Mutations at the interface between a minibinder and a DUF1971 protein

The target is a DUF1971 domain-containing protein from Alphaproteobacteria, possibly represented here by a single domain. Its binding site spans strands, loops and a short helix, and mixes aromatic and aliphatic side chains with polar groups.

Target sequence: MRKKLPDNVEKYSESPLFNEQTIPAKLASNHDLKAGVWGKVCVVSGILEYIIPGDPDEVHVIREGEHIISEPEQVHFVRSVGPVEFKVEFYR

Starting sequence of the 92-residue helical binder: SLKEKIERIKKLFVSMLSFFFEMNGEDIDKFLKEREKIDKMSAKELRELIEKLLKEVEKLKKEGKYEAASELRQIIAVAEKLAKLKEEEENQ

Computed backbone of the complex, before any changes:
Amino acid sequence: MRKKLPDNVEKYSESPLFNEQTIPAKLASNHDLKAGVWGKVCVVSGILEYIIPGDPDEVHVIREGEHIISEPEQVHFVRSVGPVEFKVEFYR
Amino acid sequence: SLKEKIERIKKLFVSMLSFFFEMNGEDIDKFLKEREKIDKMSAKELRELIEKLLKEVEKLKKEGKYEAASELRQIIAVAEKLAKLKEEEENQ
């Protein structure tokens, strides 16, 4: 799991702000980003879990003001732990 | 103010549409070019874009992609609100 974006990528788009009631089903179930696309999942308030499925699942807890880097082609999903606000920034 | 409301809803529309194309396998590069045009679109141009998006909804439904079609209809509703506000601005 990378802790920061590669030096050679730039932000090209971003999602709207999501909360625990508006998390898209696609983000809440197994999915991945396309080859060459990096995600920065930024938690604005509350707590979000970023889960890499496995045996066992790899669970990353992301708190207010923190972020996690989603690597290209890495299968994952997210789920809220109570109230949350977060967005996804996309880099390539 | 009307101008502030337009900017807020425009930003929401753009981020929703960007996210939609990113997650549904569309060529995001084509959208990124349109994104810059959206910032300066007249109400008439936005109505023309809405018509294209409505045709995309029908295409997705025919392909059995009902969740994506539903997501895009929600985005279109935001675009229709934006178009109405821009019509008001242009008539001042």

In the starting complex, binder Phe19 lies among target Ser15, Pro16, Phe18, Pro24, Leu27 and Phe90. Binder Glu22, Ile28, Leu32 and Arg35 surround target Tyr12, and binder Asp29 forms a salt bridge with target Arg92. All structures and effects described here are computed, not measured, and real binding may differ. Each variant mutates the binder and is compared with its parent sequence, the best design up to that point.

M16Q+M23A replaces two methionines in the binder's first helix, which rest against target Pro16 and His31, respectively. The prediction is that this greatly weakens binding. Binder Gln16 still meets the proline, whereas Ala23 loses the histidine and makes a backbone hydrogen bond to target Lys26. Lost nonpolar bulk at position 23 is a plausible cause, although the mutations are not separated.

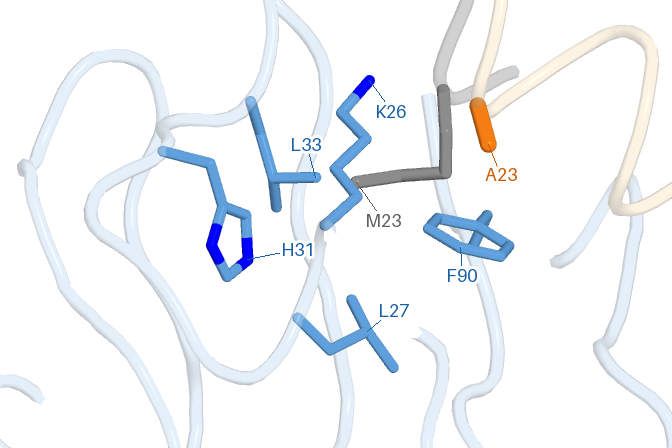
M23A, with the old side chain in gray, the new one in orange, and target Lys26, Leu27, His31, Leu33 and Phe90 in blue. The close-ups each come from a single predicted structure, whose polar contacts are dashed; the description keeps to bonds found in a majority of the models.

L12Q+S15G changes binder Leu12, which grazes target Pro16, and binder Ser15, which sits against target Ser15 and Pro16. This binder is predicted to underperform the parent sequence. Its Gln12 has no stable contact, its Gly15 only skims the surface, and its Phe19 loses target Pro16, suggesting looser packing along this loop.

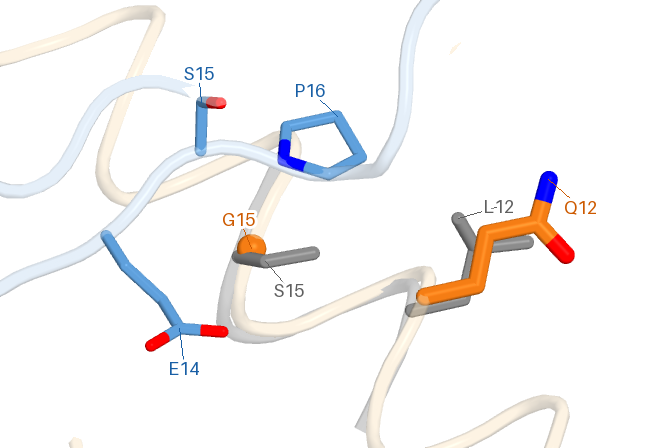
S15G and L12Q beside target Glu14, Ser15 and Pro16.

S15G+E26L+S70A alters the same serine, the binder's loop residue Glu26, which brushes target Lys34, and its noncontacting Ser70. The computed affinity trails that of the parent sequence. The leucine and alanine add no contacts, while packing around target Pro16 thins again, possibly because glycine lacks a side chain.

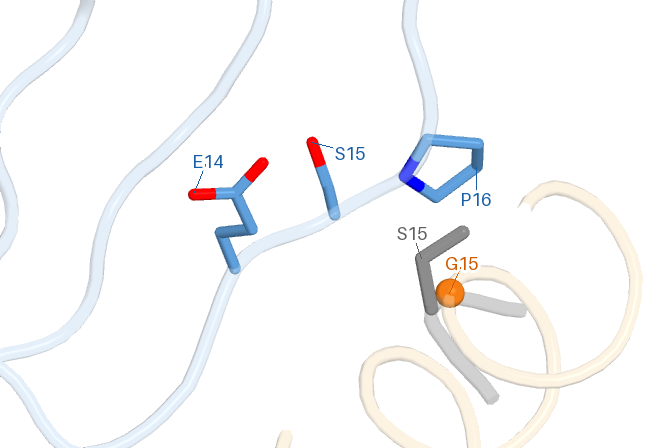
S15G near target Glu14, Ser15 and Pro16.

S18N+K84A replaces binder Ser18, in faint contact with target Ser13 and Glu14, and binder Lys84, outside the interface. The variant is expected to bind far less avidly than the parent sequence. The asparagine nevertheless rests on target Ser13 and hydrogen-bonds to it, so the contacts do not explain the loss.

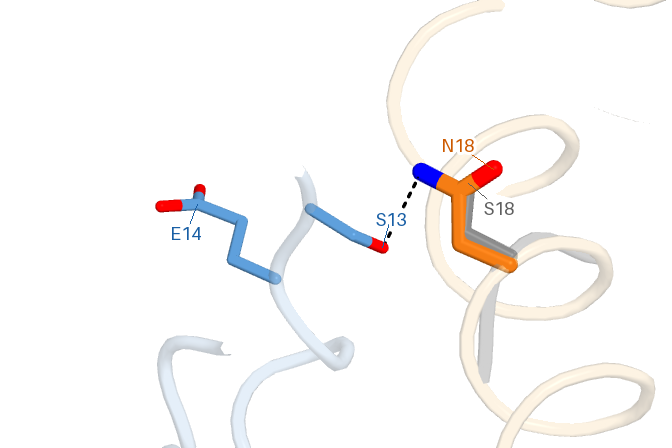
S18N beside target Ser13 and Glu14.

S15G+F21Y+Q74A removes the serine facing target Ser15 and Pro16 and changes binder Phe21 and Gln74, neither in steady contact. These mutations are predicted to weaken binding. The tyrosine and alanine remain unengaged, and the glycine is again accompanied by poorer coverage of target Pro16, which may contribute.

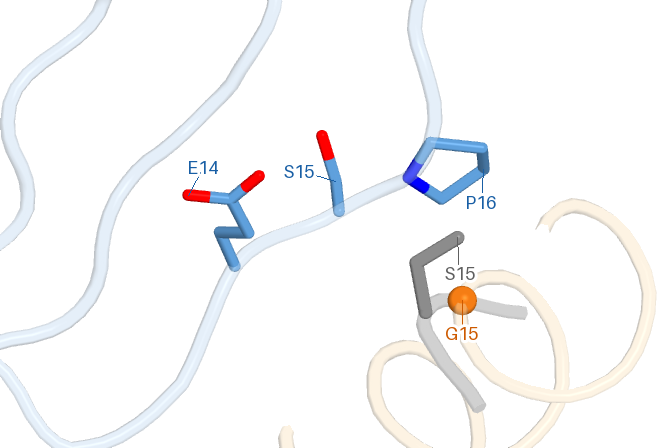
S15G with target Glu14, Ser15 and Pro16.

S15G+N24F+V78T combines that serine mutation with changes to binder Asn24, which grazes target Lys26, and the binder's noncontacting Val78. The resulting binder roughly matches the parent sequence in predicted affinity. Its Phe24 leans on target Lys26, its Met23 reaches target Leu33 and Phe90, and its Leu12 meets target Pro16. However, binder Met16 and Phe19 leave that proline, and binder Arg35 loses its hydrogen bond to the target Tyr12 backbone. The gains and losses may cancel.

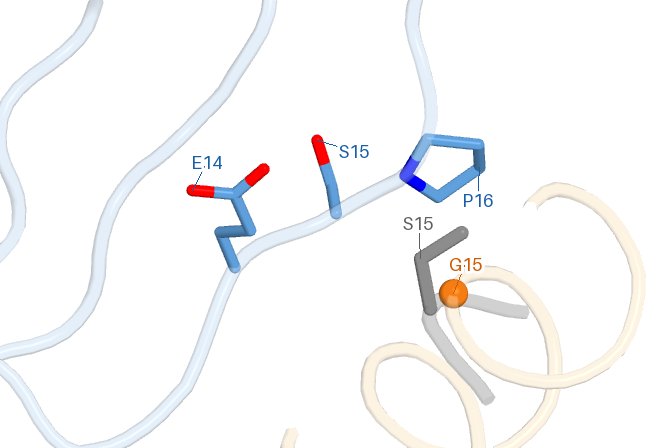
S15G facing target Glu14, Ser15 and Pro16.

E22W+E26Y+D29E changes three acidic binder residues: Glu22 hydrogen-bonds to target Tyr12 and lies against it and Phe90, Glu26 brushes target Lys34, and Asp29 pairs with target Arg92. The modelled affinity falls far below that of the parent sequence. The binder adopts a different pose, with its tryptophan against target Lys26, Leu27, His31, Leu33 and Phe90 and the other two new residues disengaged. Added bulk apparently cannot replace the lost hydrogen bond and salt bridge, which may set the binder's orientation.

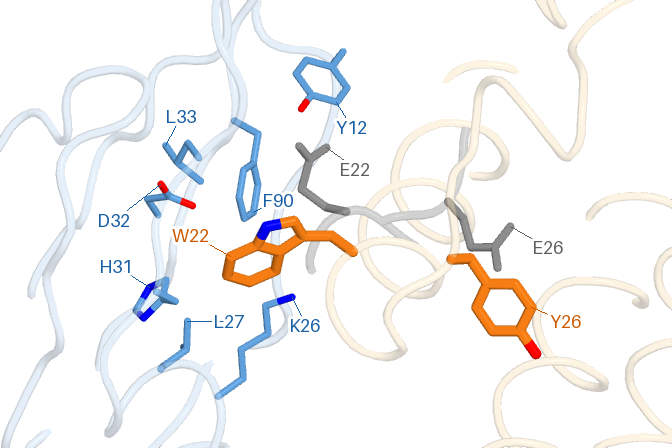
E22W and E26Y with target residues including Tyr12, Lys26, His31 and Phe90.

S18N+L49E replaces the serine near target Ser13 and Glu14 together with binder Leu49, a noncontacting residue of the third helix. This variant is expected to bind less avidly than the parent sequence. The asparagine makes only glancing contact, and binder Arg35 releases the target Tyr12 backbone. A charge in place of leucine might disturb the binder's own packing.

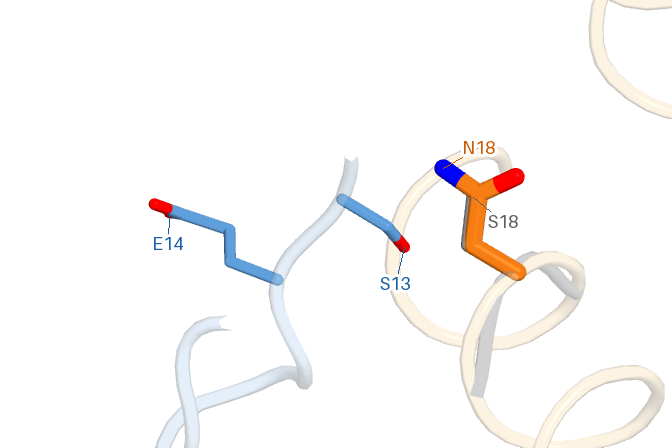
S18N near target Ser13 and Glu14.

N24F+K44S+I75T changes the asparagine that grazes target Lys26, along with binder Lys44 and Ile75, both clear of the target. The prediction is that binding strengthens, and this variant becomes the parent sequence. Binder Phe24 rests on target Lys26, whose long aliphatic segment can suit an aromatic ring. Binder Met23 gains target Leu33 and Phe90, and binder Glu67 gains target Ala25, although binder Phe19 leaves target Pro16. Broader nonpolar packing probably helps, but no single mutation can be credited.

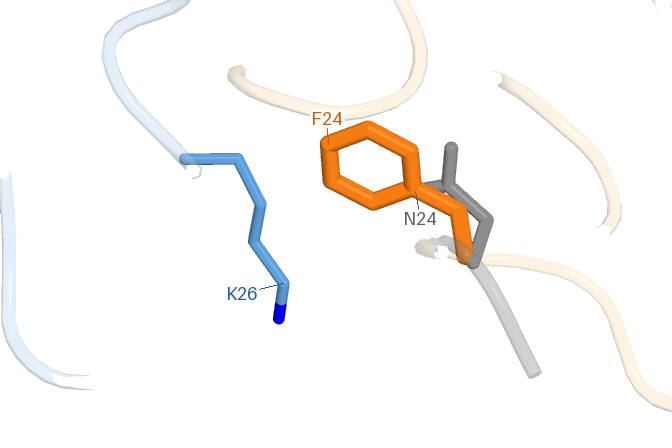
N24F beside target Lys26.

L12Y+E22R replaces binder Leu12, at the edge of target Pro16, and binder Glu22, which engages target Tyr12 and Phe90 and now also makes a backbone hydrogen bond to target Lys34. This binder is predicted to underperform the parent sequence by a wide margin. The new tyrosine covers target Pro16, and the arginine retains target Tyr12 and Phe90 while adding Val37, but binder Met23 loses target Leu33. Charge reversal at a site containing target Lys34 and Arg92 may be unfavorable.

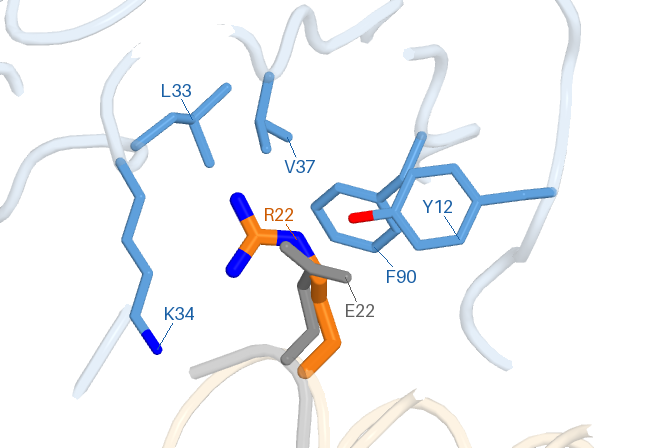
E22R with target Tyr12, Leu33, Lys34, Val37 and Phe90.

K11N+L12F+L32F alters binder Lys11 and Leu12, which skim target Glu14 and Pro16, and binder Leu32, which lies on target Tyr12. The computed affinity trails that of the parent sequence. The asparagine makes no lasting contact, while the phenylalanines meet target Pro16 and Tyr12. The larger rings may unsettle the fit, since binder Arg35 loses its hydrogen bond and binder Met23 leaves target Leu33.

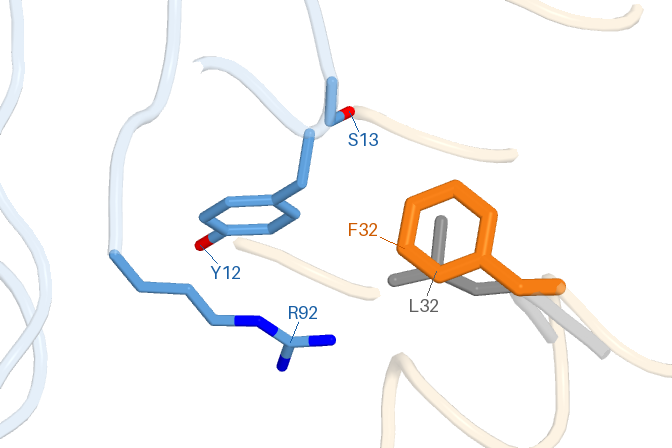
L32F near target Tyr12, Ser13 and Arg92.

S18N+F21Y changes two lightly engaged binder residues, Ser18 near target Ser13 and Glu14, and Phe21 near target Lys34. The variant is expected to bind more avidly than the parent sequence, and takes its place. Binder Asn18 hydrogen-bonds to the target Glu14 backbone, while binder Tyr21 stays peripheral and Phe19 loses target Phe90. The amide's longer reach may explain the gain, but both mutations appeared earlier in poorer variants, so their value seems to depend on context.

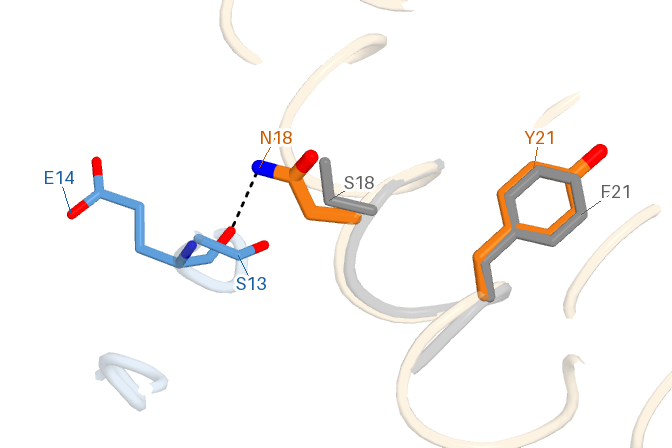
S18N and F21Y with target Ser13 and Glu14.

F19S+R35E replaces binder Phe19, seated among target Ser15, Phe18, Pro24 and Leu27, and binder Arg35, bonded to the target Tyr12 backbone. The pair is predicted to weaken binding severely. No reliable placement emerges, so new contacts cannot be assigned. Removing both a large hydrophobic group and a hydrogen-bond donor plausibly leaves the binder poorly anchored.

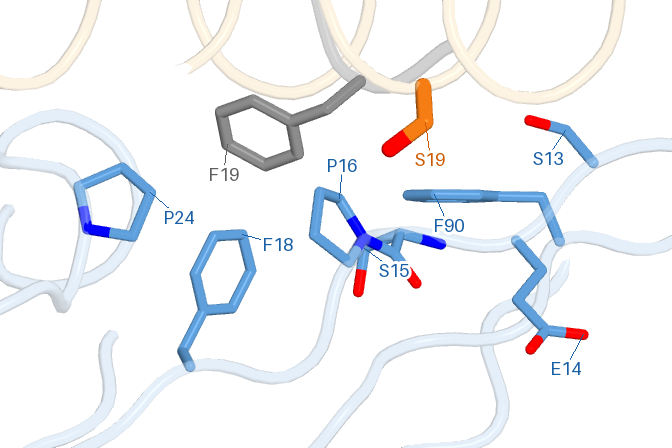
F19S with target residues including Ser15, Phe18 and Pro24.

S15G+E26L+E89L changes binder Ser15, now resting on target Pro16, and binder Glu26 and Glu89, neither in steady contact. This binder is predicted to roughly match the parent sequence, which is retained. The glycine only skims the target and the leucines remain unengaged, but binder Phe19 gains target Lys26. The interface elsewhere may compensate for the missing serine, as it seemed to when glycine previously accompanied binder Phe24.

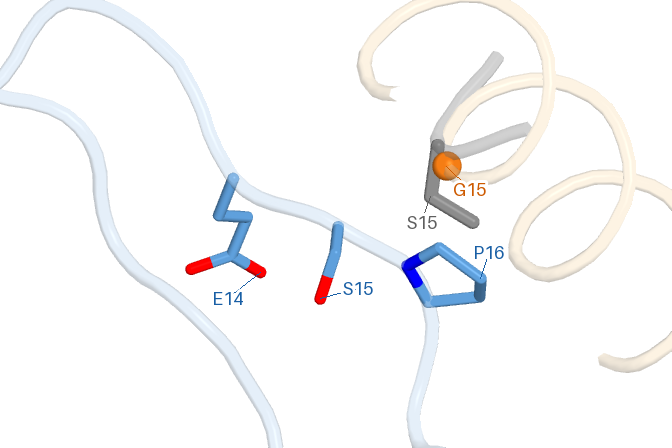
S15G alongside target Glu14, Ser15 and Pro16.

F19L+Y21E+R35K alters the phenylalanine in the target's hydrophobic patch, the tyrosine near target Lys34 and the arginine bonded to target Tyr12. The computed affinity lies far below that of the parent sequence, and the binder cannot be placed with confidence. Even leucine and lysine may lack the necessary shape and reach, although the new glutamate could also be responsible.

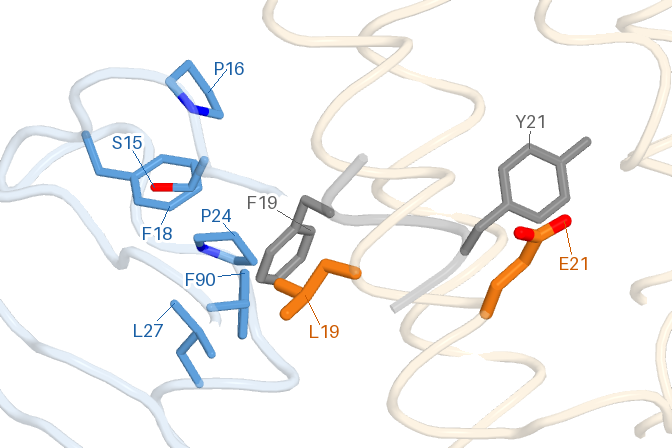
F19L and Y21E with target residues including Phe18, Pro24 and Leu27.

S15Y+N18S+E67W changes the serine on target Pro16, the asparagine bonded to target Glu14, and binder Glu67, which lies against target Ala25 and Lys26 and hydrogen-bonds to the latter's backbone. The variant is expected to bind much less avidly than the parent sequence. The pose shifts: the tyrosine runs along target Lys11 to Glu14, the new serine bonds to the target Tyr12 backbone, and the tryptophan meets target Thr22 to Pro24. Binder Phe19 loses target Pro24 and Leu27, suggesting that the bulky rings draw it from its seat.

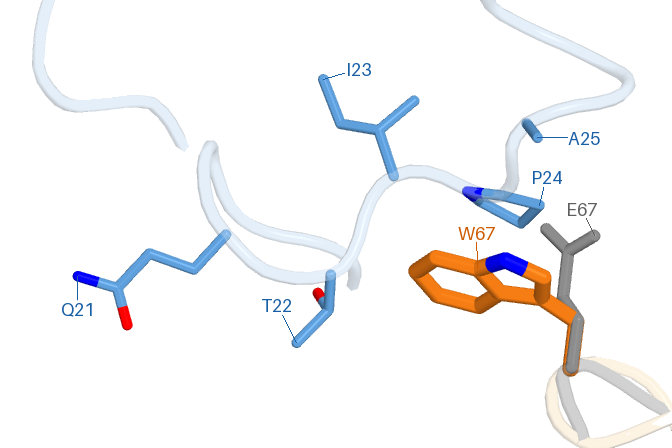
E67W near target Gln21 to Ala25, with the old binder laid onto the new pose.

F19W+L32F+E71A enlarges binder Phe19, in the hydrophobic patch, and Leu32, on target Tyr12, while shortening binder Glu71, which grazes target Pro24. The expectation is that binding weakens sharply. In a shifted pose, the tryptophan contacts target Glu14, Ser15, Pro16, Phe18 and Phe90 but misses Pro24 and Leu27. Binder Phe32 disengages and binder Glu22 loses its hydrogen bond to target Tyr12. The original arrangement may have too little room for larger rings.

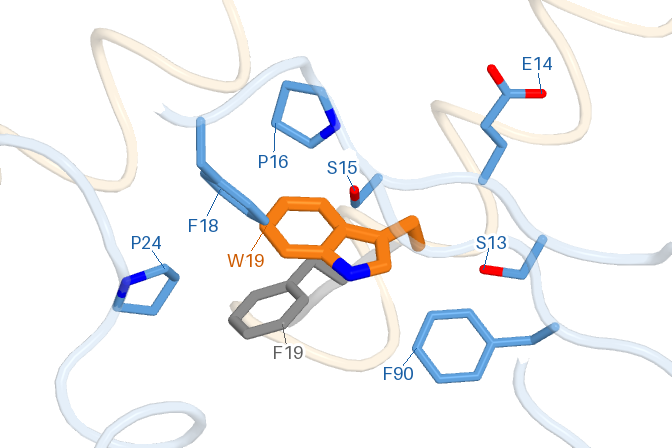
F19W with target residues including Glu14, Pro16, Phe18 and Phe90.

S15I+E67T replaces the serine against target Pro16 and the glutamate engaging target Ala25 and Lys26. This binder is predicted to fall far short of the parent sequence. The isoleucine covers target Ser15 and Pro16, but the threonine scarcely reaches the glutamate's former partners. Binder Asn18 loses its hydrogen bond, and binder Met23 and Leu32 leave target Leu33 and Tyr12, respectively. These losses probably outweigh the added packing.

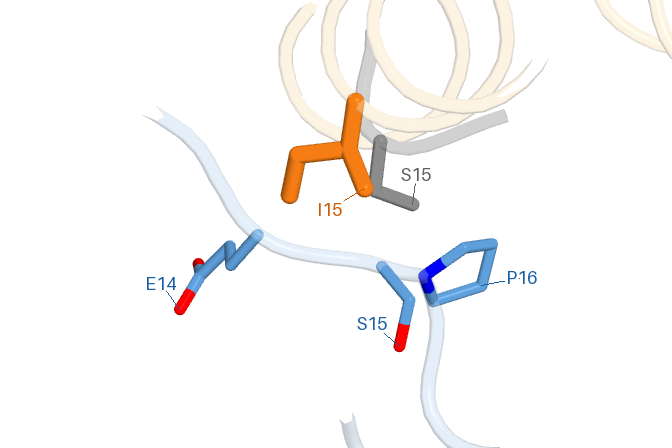
S15I beside target Glu14, Ser15 and Pro16.

The best design overall carries S18N+F21Y+N24F+K44S+I75T. Its interface is confidently modelled, and it is predicted to bind far better than the starting design.

Final sequence: SLKEKIERIKKLFVSMLNFFYEMFGEDIDKFLKEREKIDKMSASELRELIEKLLKEVEKLKKEGKYEAASELRQTIAVAEKLAKLKEEEENQ

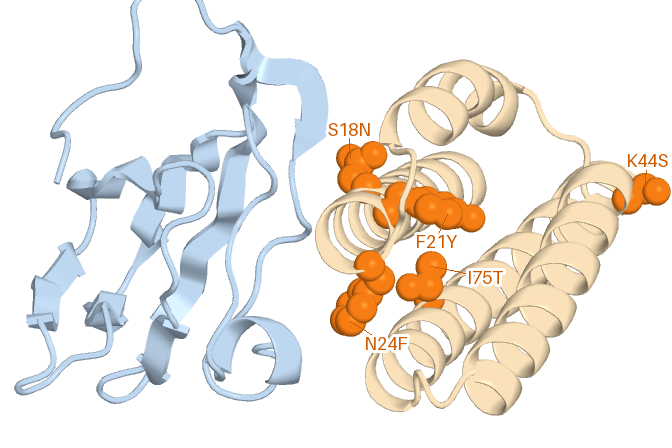
The final complex, with the target in pale blue, the binder in pale orange and side chains that differ from the start as orange spheres.

Against this target, the predictions favor a first helix with a hydrophobic face: Phe19 against target Phe18, Pro24 and Leu27, a flexible Met23 reaching target His31, Leu33 and Phe90, and an aromatic Phe24 on target Lys26. Around it, they favor binder Glu22, Leu32 and Arg35 holding target Tyr12, binder Asp29 paired with target Arg92, and binder Asn18 and Glu67 hydrogen-bonding to the target backbone at Glu14 and Lys26. Serine suits binder position 15, with glycine tolerated only in some backgrounds.

Because every variant combines mutations, the cautions are inferences. The predictions disfavor resizing binder Phe19, shortening Met23, reversing the charge of Glu22, replacing Arg35 or Glu67, and adding bulk at binder positions 12, 15, 22 or 32. New contacts appear to be worth little when they displace the existing packing and hydrogen bonds.